# Designing a minibinder against a Streptomyces single-strand DNA-binding protein

A tryptophan on one of the target's strands offered the binder a broad, flat ring, in a site that also held several arginines and a proline-rich loop. The target was a single-strand DNA-binding protein from Streptomyces, and its partner was a 77-residue minibinder. Both the structures and the changes in binding were computed, not measured in a laboratory.

Target sequence: MAIDHRPLQLVGEVSARDGGPDLVRAVDGELELRFTLSIPRWRNARLDGRDYHRVVLRSPGTGDAAAYAAVLRPGQRLHVHGVWRTRVGLAGTVDELVVTRLWAPLPIPAGTPVRQPREGDLL

Starting binder: SIPKFLEKLYNIKKGEVVKVDYLNVILEVKATKITDKDIELEIKIKDQTYNFTIEKDKFKKEILDVLDAAVAQYLNQ

Predicted complex (target, then binder):
Amino acid sequence: MAIDHRPLQLVGEVSARDGGPDLVRAVDGELELRFTLSIPRWRNARLDGRDYHRVVLRSPGTGDAAAYAAVLRPGQRLHVHGVWRTRVGLAGTVDELVVTRLWAPLPIPAGTPVRQPREGDLL
Amino acid sequence: SIPKFLEKLYNIKKGEVVKVDYLNVILEVKATKITDKDIELEIKIKDQTYNFTIEKDKFKKEILDVLDAAVAQYLNQ
């Protein structure tokens, strides 16, 4: 059995990669805010690039996912804690950190109206 | 406007320690060496110490990435 040593916590900034934060209704009816975090990579005490991780904030209906969809933008710095999952979609598999806790080091601006979610992959 | 902690970091002097409450973690950021090209930082979180080097002309651009990395290293140990 392989042990997964990926970090359970990520600290970085929301990326414009993959079109930025995307609000999706999953097949089970819950909302998912899907986004990419850009994480600085350090080598020999110096910045050596960035790693990118898919992150998902799930909630029922009008919960946290919808609220954050109104306010999260590329450039927003976040600390997230969660559990890794593999989601199977039409284009293949996606490894994602499913958020259990989320913090921001700087205030998140007041939101705009909640976006309408798009329908997500069945798998 | 620029947060006060960030203004202090932008103007950090050799040997100066700037305390920052960042992501509910208290970081003590110290500039241990400033050369013609680089600023060397020692960041303490409780009993742990992390070292970073930033090119002077990239300092304002990269300092938040340094804080993110220090917090991440501390939290994931």

At the start, binder Phe52, Val66 and Ala69 rested against target Trp42. Binder Asp38, Asp65 and Asp68 formed salt bridges with target arginines, while binder Leu23 lay against target His79, Trp103, Ala104 and Pro105. Each round made replacements in the binder and compared the result with the running best.

## Round 1: Leu23Asp/Asn51Thr

Leu23Asp/Asn51Thr ranked far lower than the starting design and was dropped. The variant could not be placed reliably on the target. Binder Asn51 had only grazed target Ala45, so trading the well-packed loop leucine for a short, charged aspartate seemed the likelier cause, though neither replacement was tested alone.

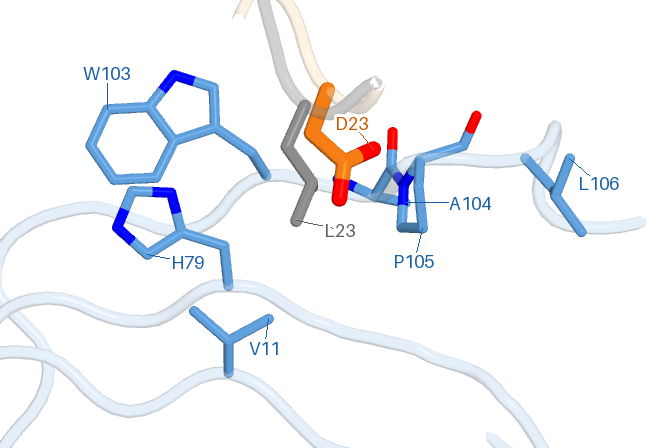
Leu23Asp laid onto the earlier pose, with the old side chain gray, the new one orange and target residues, including His79, Trp103 and Pro105, blue. These views use one predicted model apiece and draw its polar contacts as dashes; the discussion ignores those that don't recur across predictions.

## Round 2: Val66Ala

Val66Ala was predicted to improve binding greatly and became the running best. The alanine, in the binder's second helix, still touched target Trp42. That tryptophan also gained packing from binder Ile54 and a backbone hydrogen bond with binder Asp65. Removing two methyl groups probably let the binder settle more closely around the ring.

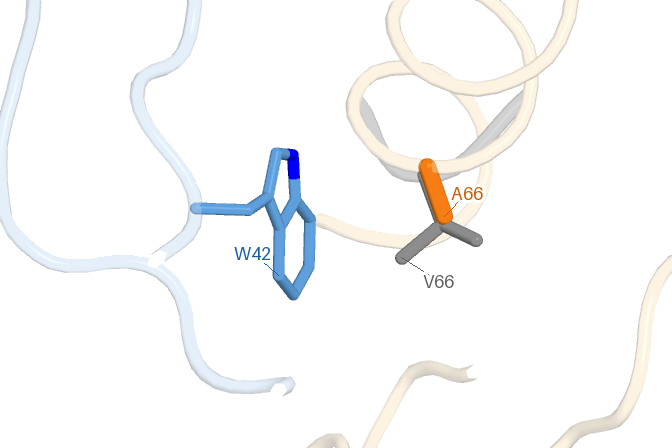
Val66Ala beside target Trp42.

## Round 3: Pro3Glu/Leu23Phe

Pro3Glu/Leu23Phe ranked about level with the running best and was not kept. Phenylalanine retained the leucine's contacts, which now included target Val11, and added target Arg77 and Leu78. In the first helix, glutamate gave up the proline's faint contact with target Leu106. The wider footprint brought no net gain.

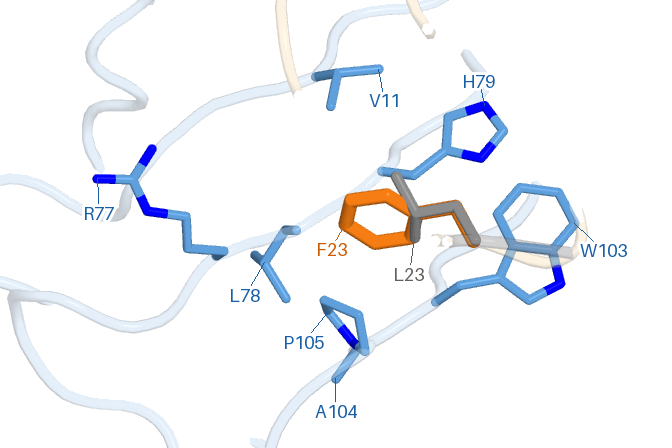
Leu23Phe among target Val11, Arg77, Leu78, His79 and Trp103.

## Round 4: Asp65Glu/Ala66Leu

The Asp65Glu/Ala66Leu variant was expected to be a much weaker binder and was discarded. No dependable binding arrangement emerged. Binder Asp65 had bridged target Arg50 and Arg77, next to the alanine facing target Trp42. A longer acid may have misaligned those bridges, leucine may have crowded the ring, or both.

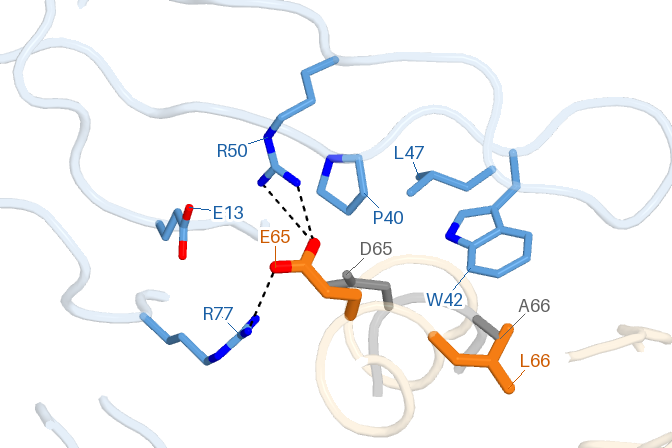
Asp65Glu/Ala66Leu with target Glu13, Pro40, Trp42, Leu47, Arg50 and Arg77.

## Round 5: Thr53Ile/Glu62Gln

Thr53Ile/Glu62Gln left predicted binding about the same, and the running best stood. Binder Ile53 kept the strand's hydrogen bond to target Ala45, which needed only backbone atoms, and binder Gln62 still leaned on target Leu47. Binder Lys61 gained a salt bridge to target Glu13, while binder Asp65 lost its hydrogen bond to target Trp42.

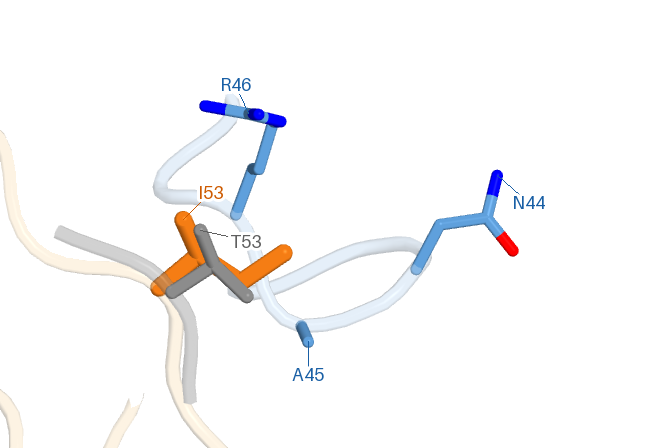
Thr53Ile alongside target Asn44, Ala45 and Arg46.

## Round 6: Leu23Arg/Glu62Leu

With Leu23Arg/Glu62Leu the ranking hardly moved, and neither replacement was retained. Binder Arg23 touched target Val11 and Leu106 but gave up the leucine's other partners, while binder Leu62 stayed against target Leu47. Arginine's long hydrocarbon stem may have partly stood in for leucine, but the contacts did not explain why the losses cost so little.

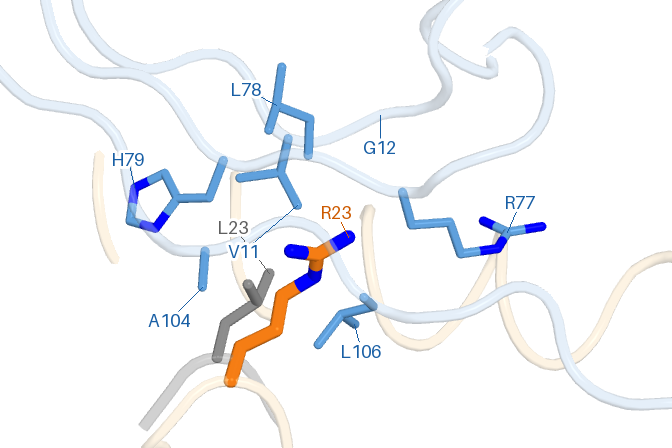
Leu23Arg with target residues including Val11, His79 and Leu106.

## Round 7: Leu23Phe

Leu23Phe alone was predicted to leave binding essentially unchanged and was not adopted. The ring again added target Arg77 and Leu78 to the leucine's partners. Aliphatic and aromatic side chains apparently suited this patch about equally well.

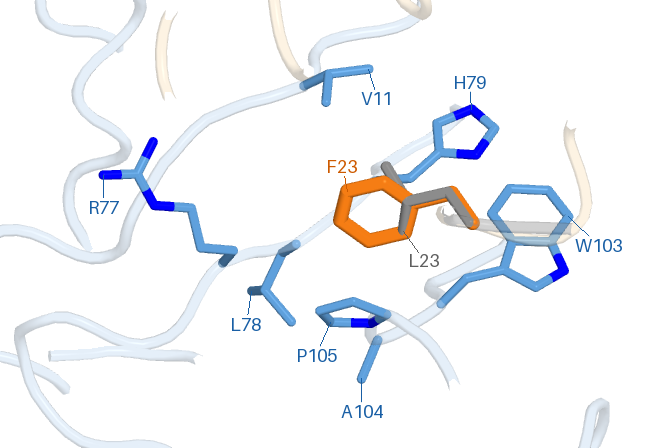
Leu23Phe near target Arg77, Leu78 and His79, with the old binder laid onto the new pose.

## Round 8: Lys61Asn

Lys61Asn ranked about the same as the running best, which stayed in place. The lysine, in the second helix, had only brushed target Arg77, and asparagine found no lasting partner. Although binder Leu23 also lost contact with target His79, the lysine appeared dispensable.

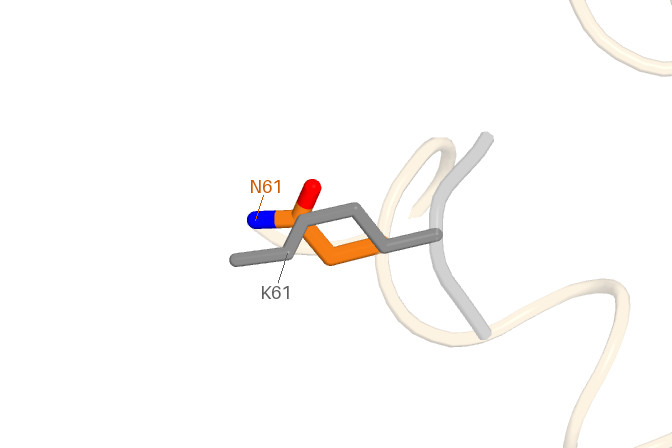
Lys61Asn, with no target residue near enough to be drawn.

## Round 9: Glu62Ala/Ala72Lys

Glu62Ala/Ala72Lys was predicted to impair binding severely and was rejected. Binder Ala62 no longer reached target Leu47, and binder Lys72 brought a long, charged side chain against the nonpolar target residues Val11 and Ile39. Target Trp42 lost its packing with binder Ile54 and its hydrogen bond with binder Asp65, and binder Asn76 lost its bond to target Gln9. Either replacement could have unseated the second helix.

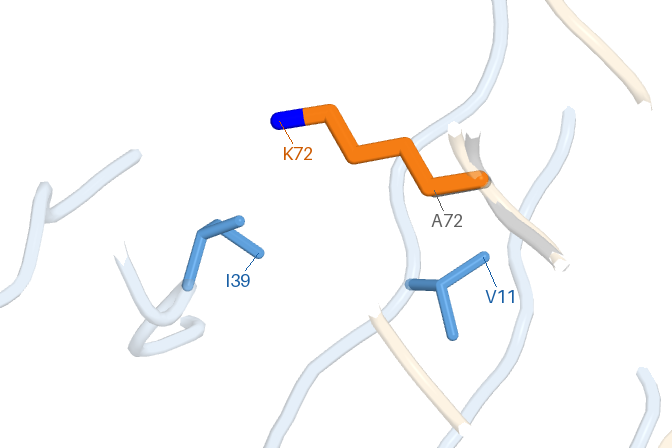
Ala72Lys beside target Val11 and Ile39.

## Round 10: Leu64Asp/Ala66Tyr

Leu64Asp/Ala66Tyr ranked far lower and was set aside. The prediction gave no trustworthy placement for it. Tyrosine probably needed more room than target Trp42 allowed, consistent with the results for valine and leucine there. However, binder Leu64 had lain against target Arg77, and its replacement could also have contributed.

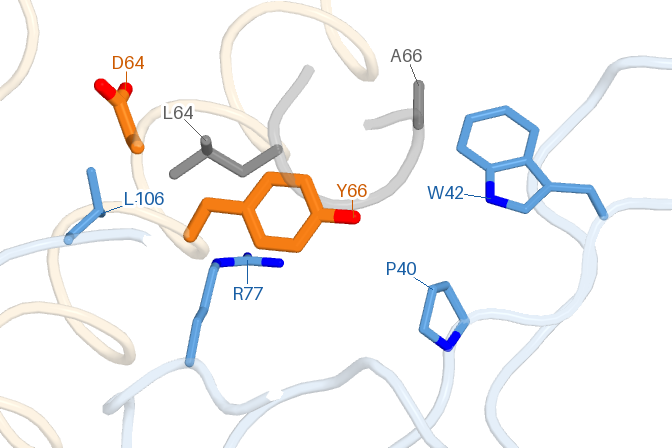
Leu64Asp/Ala66Tyr laid onto the earlier pose, with target Pro40, Trp42, Arg77 and Leu106.

## Round 11: Leu23Phe/Leu75Met

The Leu23Phe/Leu75Met variant was expected to be a stronger binder, and both replacements joined Val66Ala in the running best. Binder Phe23 made its broader contacts and a main-chain hydrogen bond with target Pro105. Binder Met75 kept the leucine's packing against target Gln9 and His79 and added a backbone hydrogen bond to that glutamine. Since Leu23Phe alone had been neutral, the gain likely came from the flexible methionine or from the pairing.

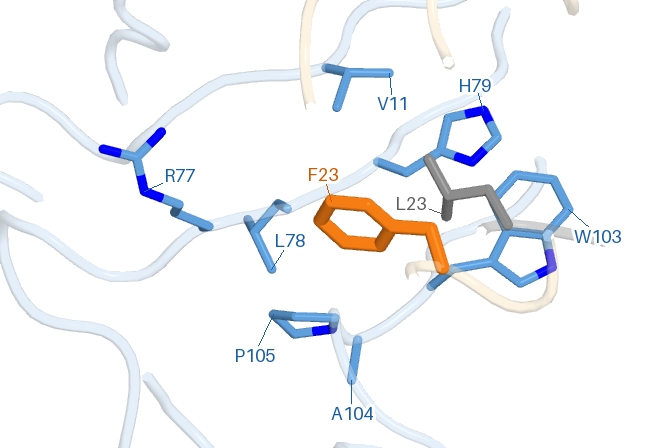
Leu23Phe with target residues including His79, Trp103, Ala104 and Pro105.

## Round 12: Phe5Leu/Phe23Lys

A large loss of binding was predicted for Phe5Leu/Phe23Lys, which went no further. The variant found no convincing position on the target. Binder Phe5 had covered target Leu106, and binder Phe23 the patch around target His79. Removing both rings probably cost too much nonpolar packing. Positive charge alone was a doubtful explanation, since arginine had been tolerated at binder position 23.

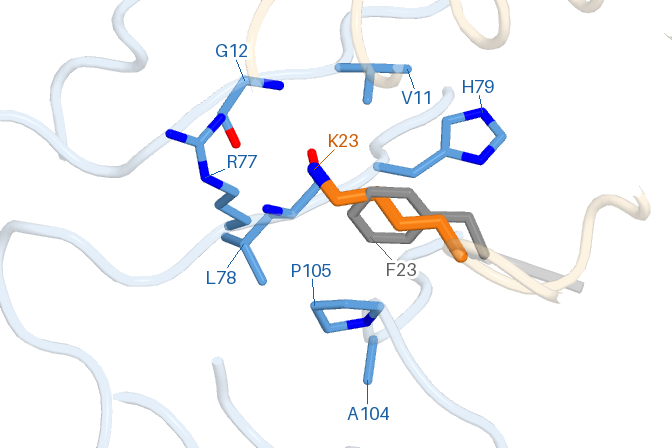
Phe23Lys laid onto the earlier pose, near target Val11, Arg77, His79 and Pro105.

## Round 13: Asp38Glu/Asp68Met

Asp38Glu/Asp68Met ranked much lower and was not kept. Binder Glu38 preserved the salt bridge to target Arg46. Binder Met68 lay against target Val11, Gly12 and Arg77 but could not form the aspartate's salt bridge, and binder Val71 lost contact with target Val11. Added bulk or lost charge at position 68 might have been responsible, although the longer acid at 38 could not be excluded.

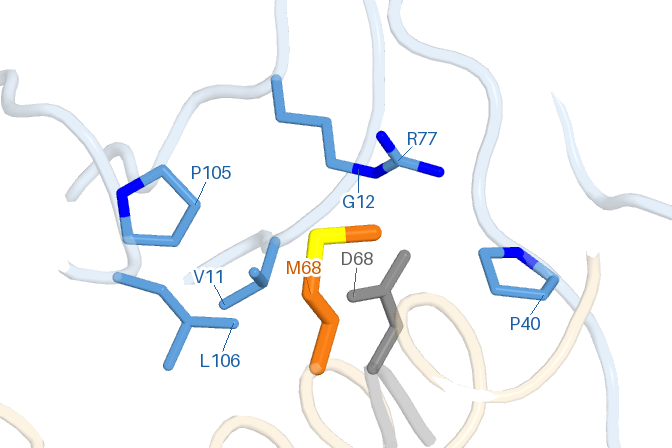
Asp68Met with target residues including Val11, Gly12 and Arg77.

## Round 14: Phe23Tyr/Glu55Asn

Phe23Tyr/Glu55Asn was predicted to impair binding, so the running best remained. Tyrosine kept the ring's contacts and added a hydrogen bond to the backbone of target Leu78. Asparagine lost the glutamate's marginal contact with target Arg46, perhaps weakening a charge attraction. Binder Lys61 paired with target Glu13 but also approached the like charges of target Arg50 and Arg77.

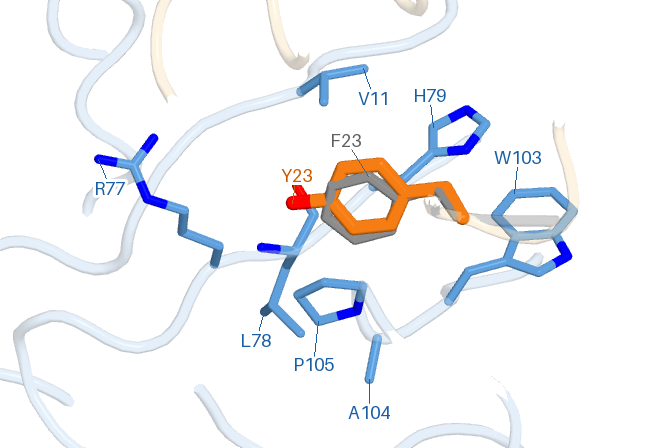
Phe23Tyr among target Val11, Arg77, Leu78, His79 and Pro105.

## Round 15: Pro3Glu/Ile43Val

Pro3Glu/Ile43Val made no appreciable difference to the ranking and was not carried forward. Binder Pro3 had by now been resting on target Leu106 and Leu123, and glutamate held neither contact. Binder position 43, in the third strand, had no stable target partner before or after. The proline's contacts therefore seemed to matter little.

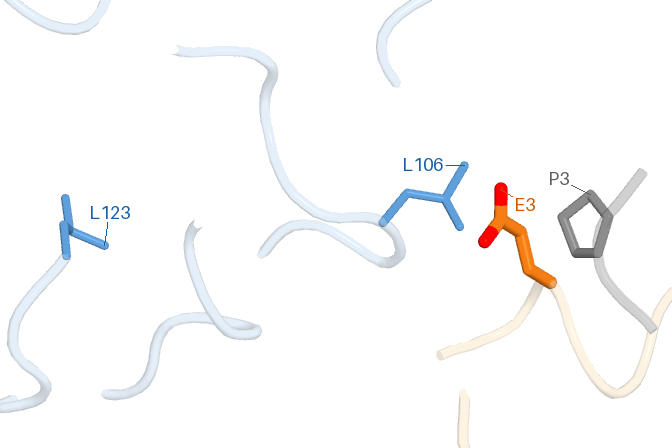
Pro3Glu with target Leu106 and Leu123.

## Round 16: Phe23Tyr

Phe23Tyr alone was expected to bind about as well as the running best and was not adopted. The hydrogen bond to the backbone of target Leu78 reappeared, perhaps only repaying the cost of taking a hydroxyl out of water. This suggested that the decline in round 14 had come from Glu55Asn or from the combination.

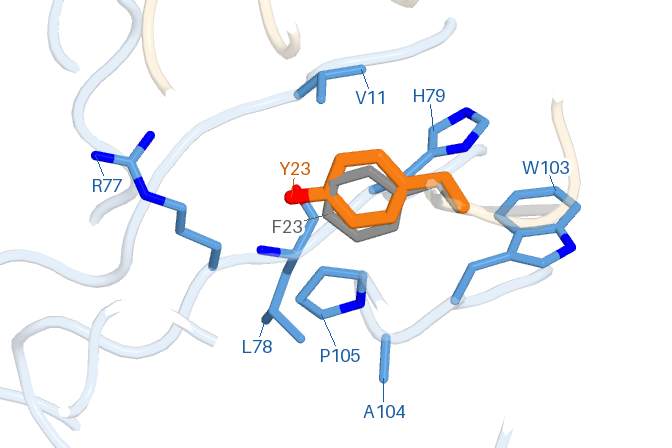
Phe23Tyr beside target Leu78, His79, Trp103 and Pro105.

## Round 17: Pro3Glu/Asp68Ala

Pro3Glu/Asp68Ala ranked higher and became the running best. Binder Ala68 stayed against target Val11 without the salt bridge to target Arg77, and binder Glu3 met target Pro107. Binder Ser1 and Ile2 gained hydrogen bonds to the backbone of target Pro105, while binder Phe23 withdrew from target Val11, Arg77 and Leu78.

A small side chain at 68 may have let the binder reseat itself, although neither replacement was isolated. The salt bridge was evidently dispensable here, making bulk a more plausible fault than lost charge for the earlier Met68.

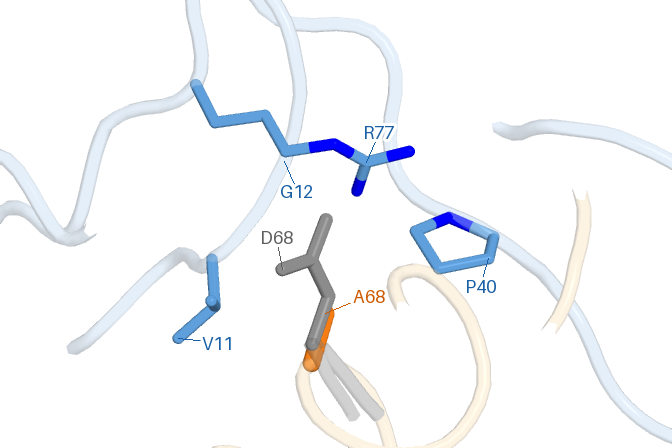
Asp68Ala with target Val11, Gly12, Pro40 and Arg77.

## Round 18: Phe23Gly/Val71Ile

The Phe23Gly/Val71Ile variant was expected to be a weaker binder and was dropped. Glycine lost the ring's packing against target Trp103, Ala104 and Pro105, while binder Ile71 pressed more fully on target Val11. The binder shifted, and its first two residues let go of target Pro105. Losing the loop's side chain plausibly removed an anchor, though the larger isoleucine may also have displaced the helix.

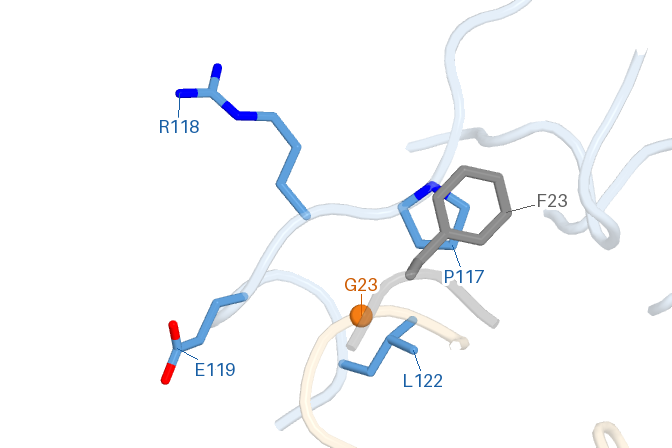
Phe23Gly near target Pro117, Arg118, Glu119 and Leu122, with the old binder laid onto the new pose.

## Round 19: Glu62Lys/Asn76Glu

Glu62Lys/Asn76Glu was predicted to impair binding greatly and was rejected. Binder Lys62 still touched target Leu47. Binder Asn76 had hydrogen-bonded to the backbone of target Leu8 and Gln9, whereas glutamate merely skimmed target Pro7. The binder's first two residues also lost their hold on target Pro105. Glutamate's lack of an amide donor offered one explanation, and a new positive charge at an arginine-rich site offered another.

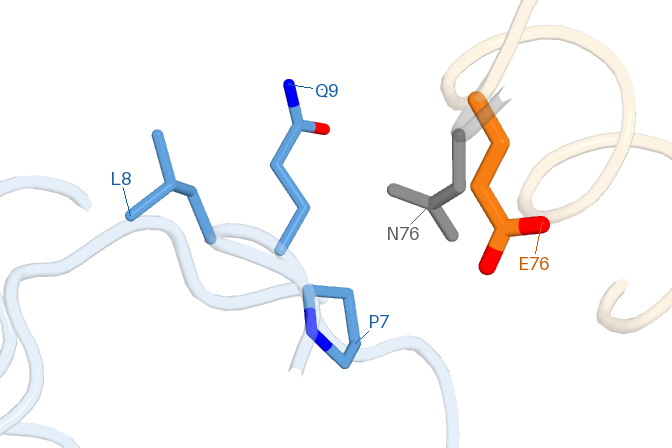
Asn76Glu beside target Pro7, Leu8 and Gln9.

## The final design

The overall best was the round 17 design, carrying Pro3Glu/Leu23Phe/Val66Ala/Asp68Ala/Leu75Met. It ranked far higher than the start, and its interface was predicted with confidence.

Final binder: SIEKFLEKLYNIKKGEVVKVDYFNVILEVKATKITDKDIELEIKIKDQTYNFTIEKDKFKKEILDALAAAVAQYMNQ

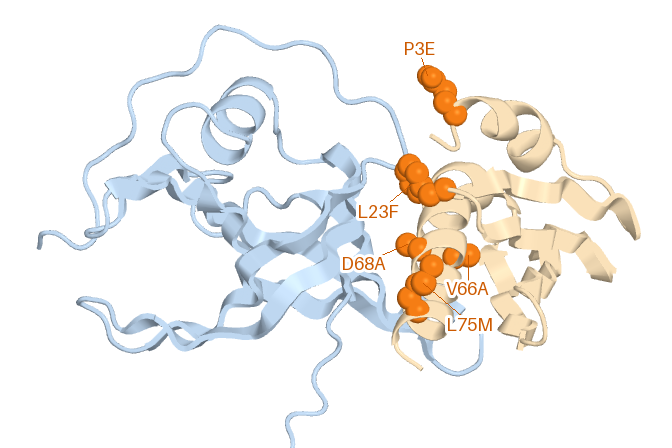
The final complex, with the target pale blue, the binder pale orange and the side chains that differ from the start as orange spheres.

## What this target wanted from a binder

The predictions favored a close fit around target Trp42, supplied by binder Phe52, Ile54, Ala66 and Ala69. Alanine at 66 was the only replacement shown to help on its own. The best design also faced target Val11 with alanines at 68 and 72, and every pair that put a large side chain at 66, 68 or 72 ranked far lower.

The favored polar contacts joined binder Asp65 to target Arg50 and Arg77, binder Asp38 to target Arg46, and binder Asn76 to the backbone of target Leu8 and Gln9. These looked worth preserving, although each was altered only alongside another replacement. The backbone bond from binder position 53 to target Ala45 survived with threonine or isoleucine.

Near target Pro105, the predictions favored a substantial side chain at binder position 23, with leucine, phenylalanine and tyrosine performing similarly. Phenylalanine there paired well with methionine at 75, against target Gln9. Binder position 62 accepted glutamate, glutamine or leucine against target Leu47. The choices to avoid, all judged from paired replacements, were bulk on the second helix's alanine face, loss of the amide at 76, and aspartate, lysine or glycine at 23.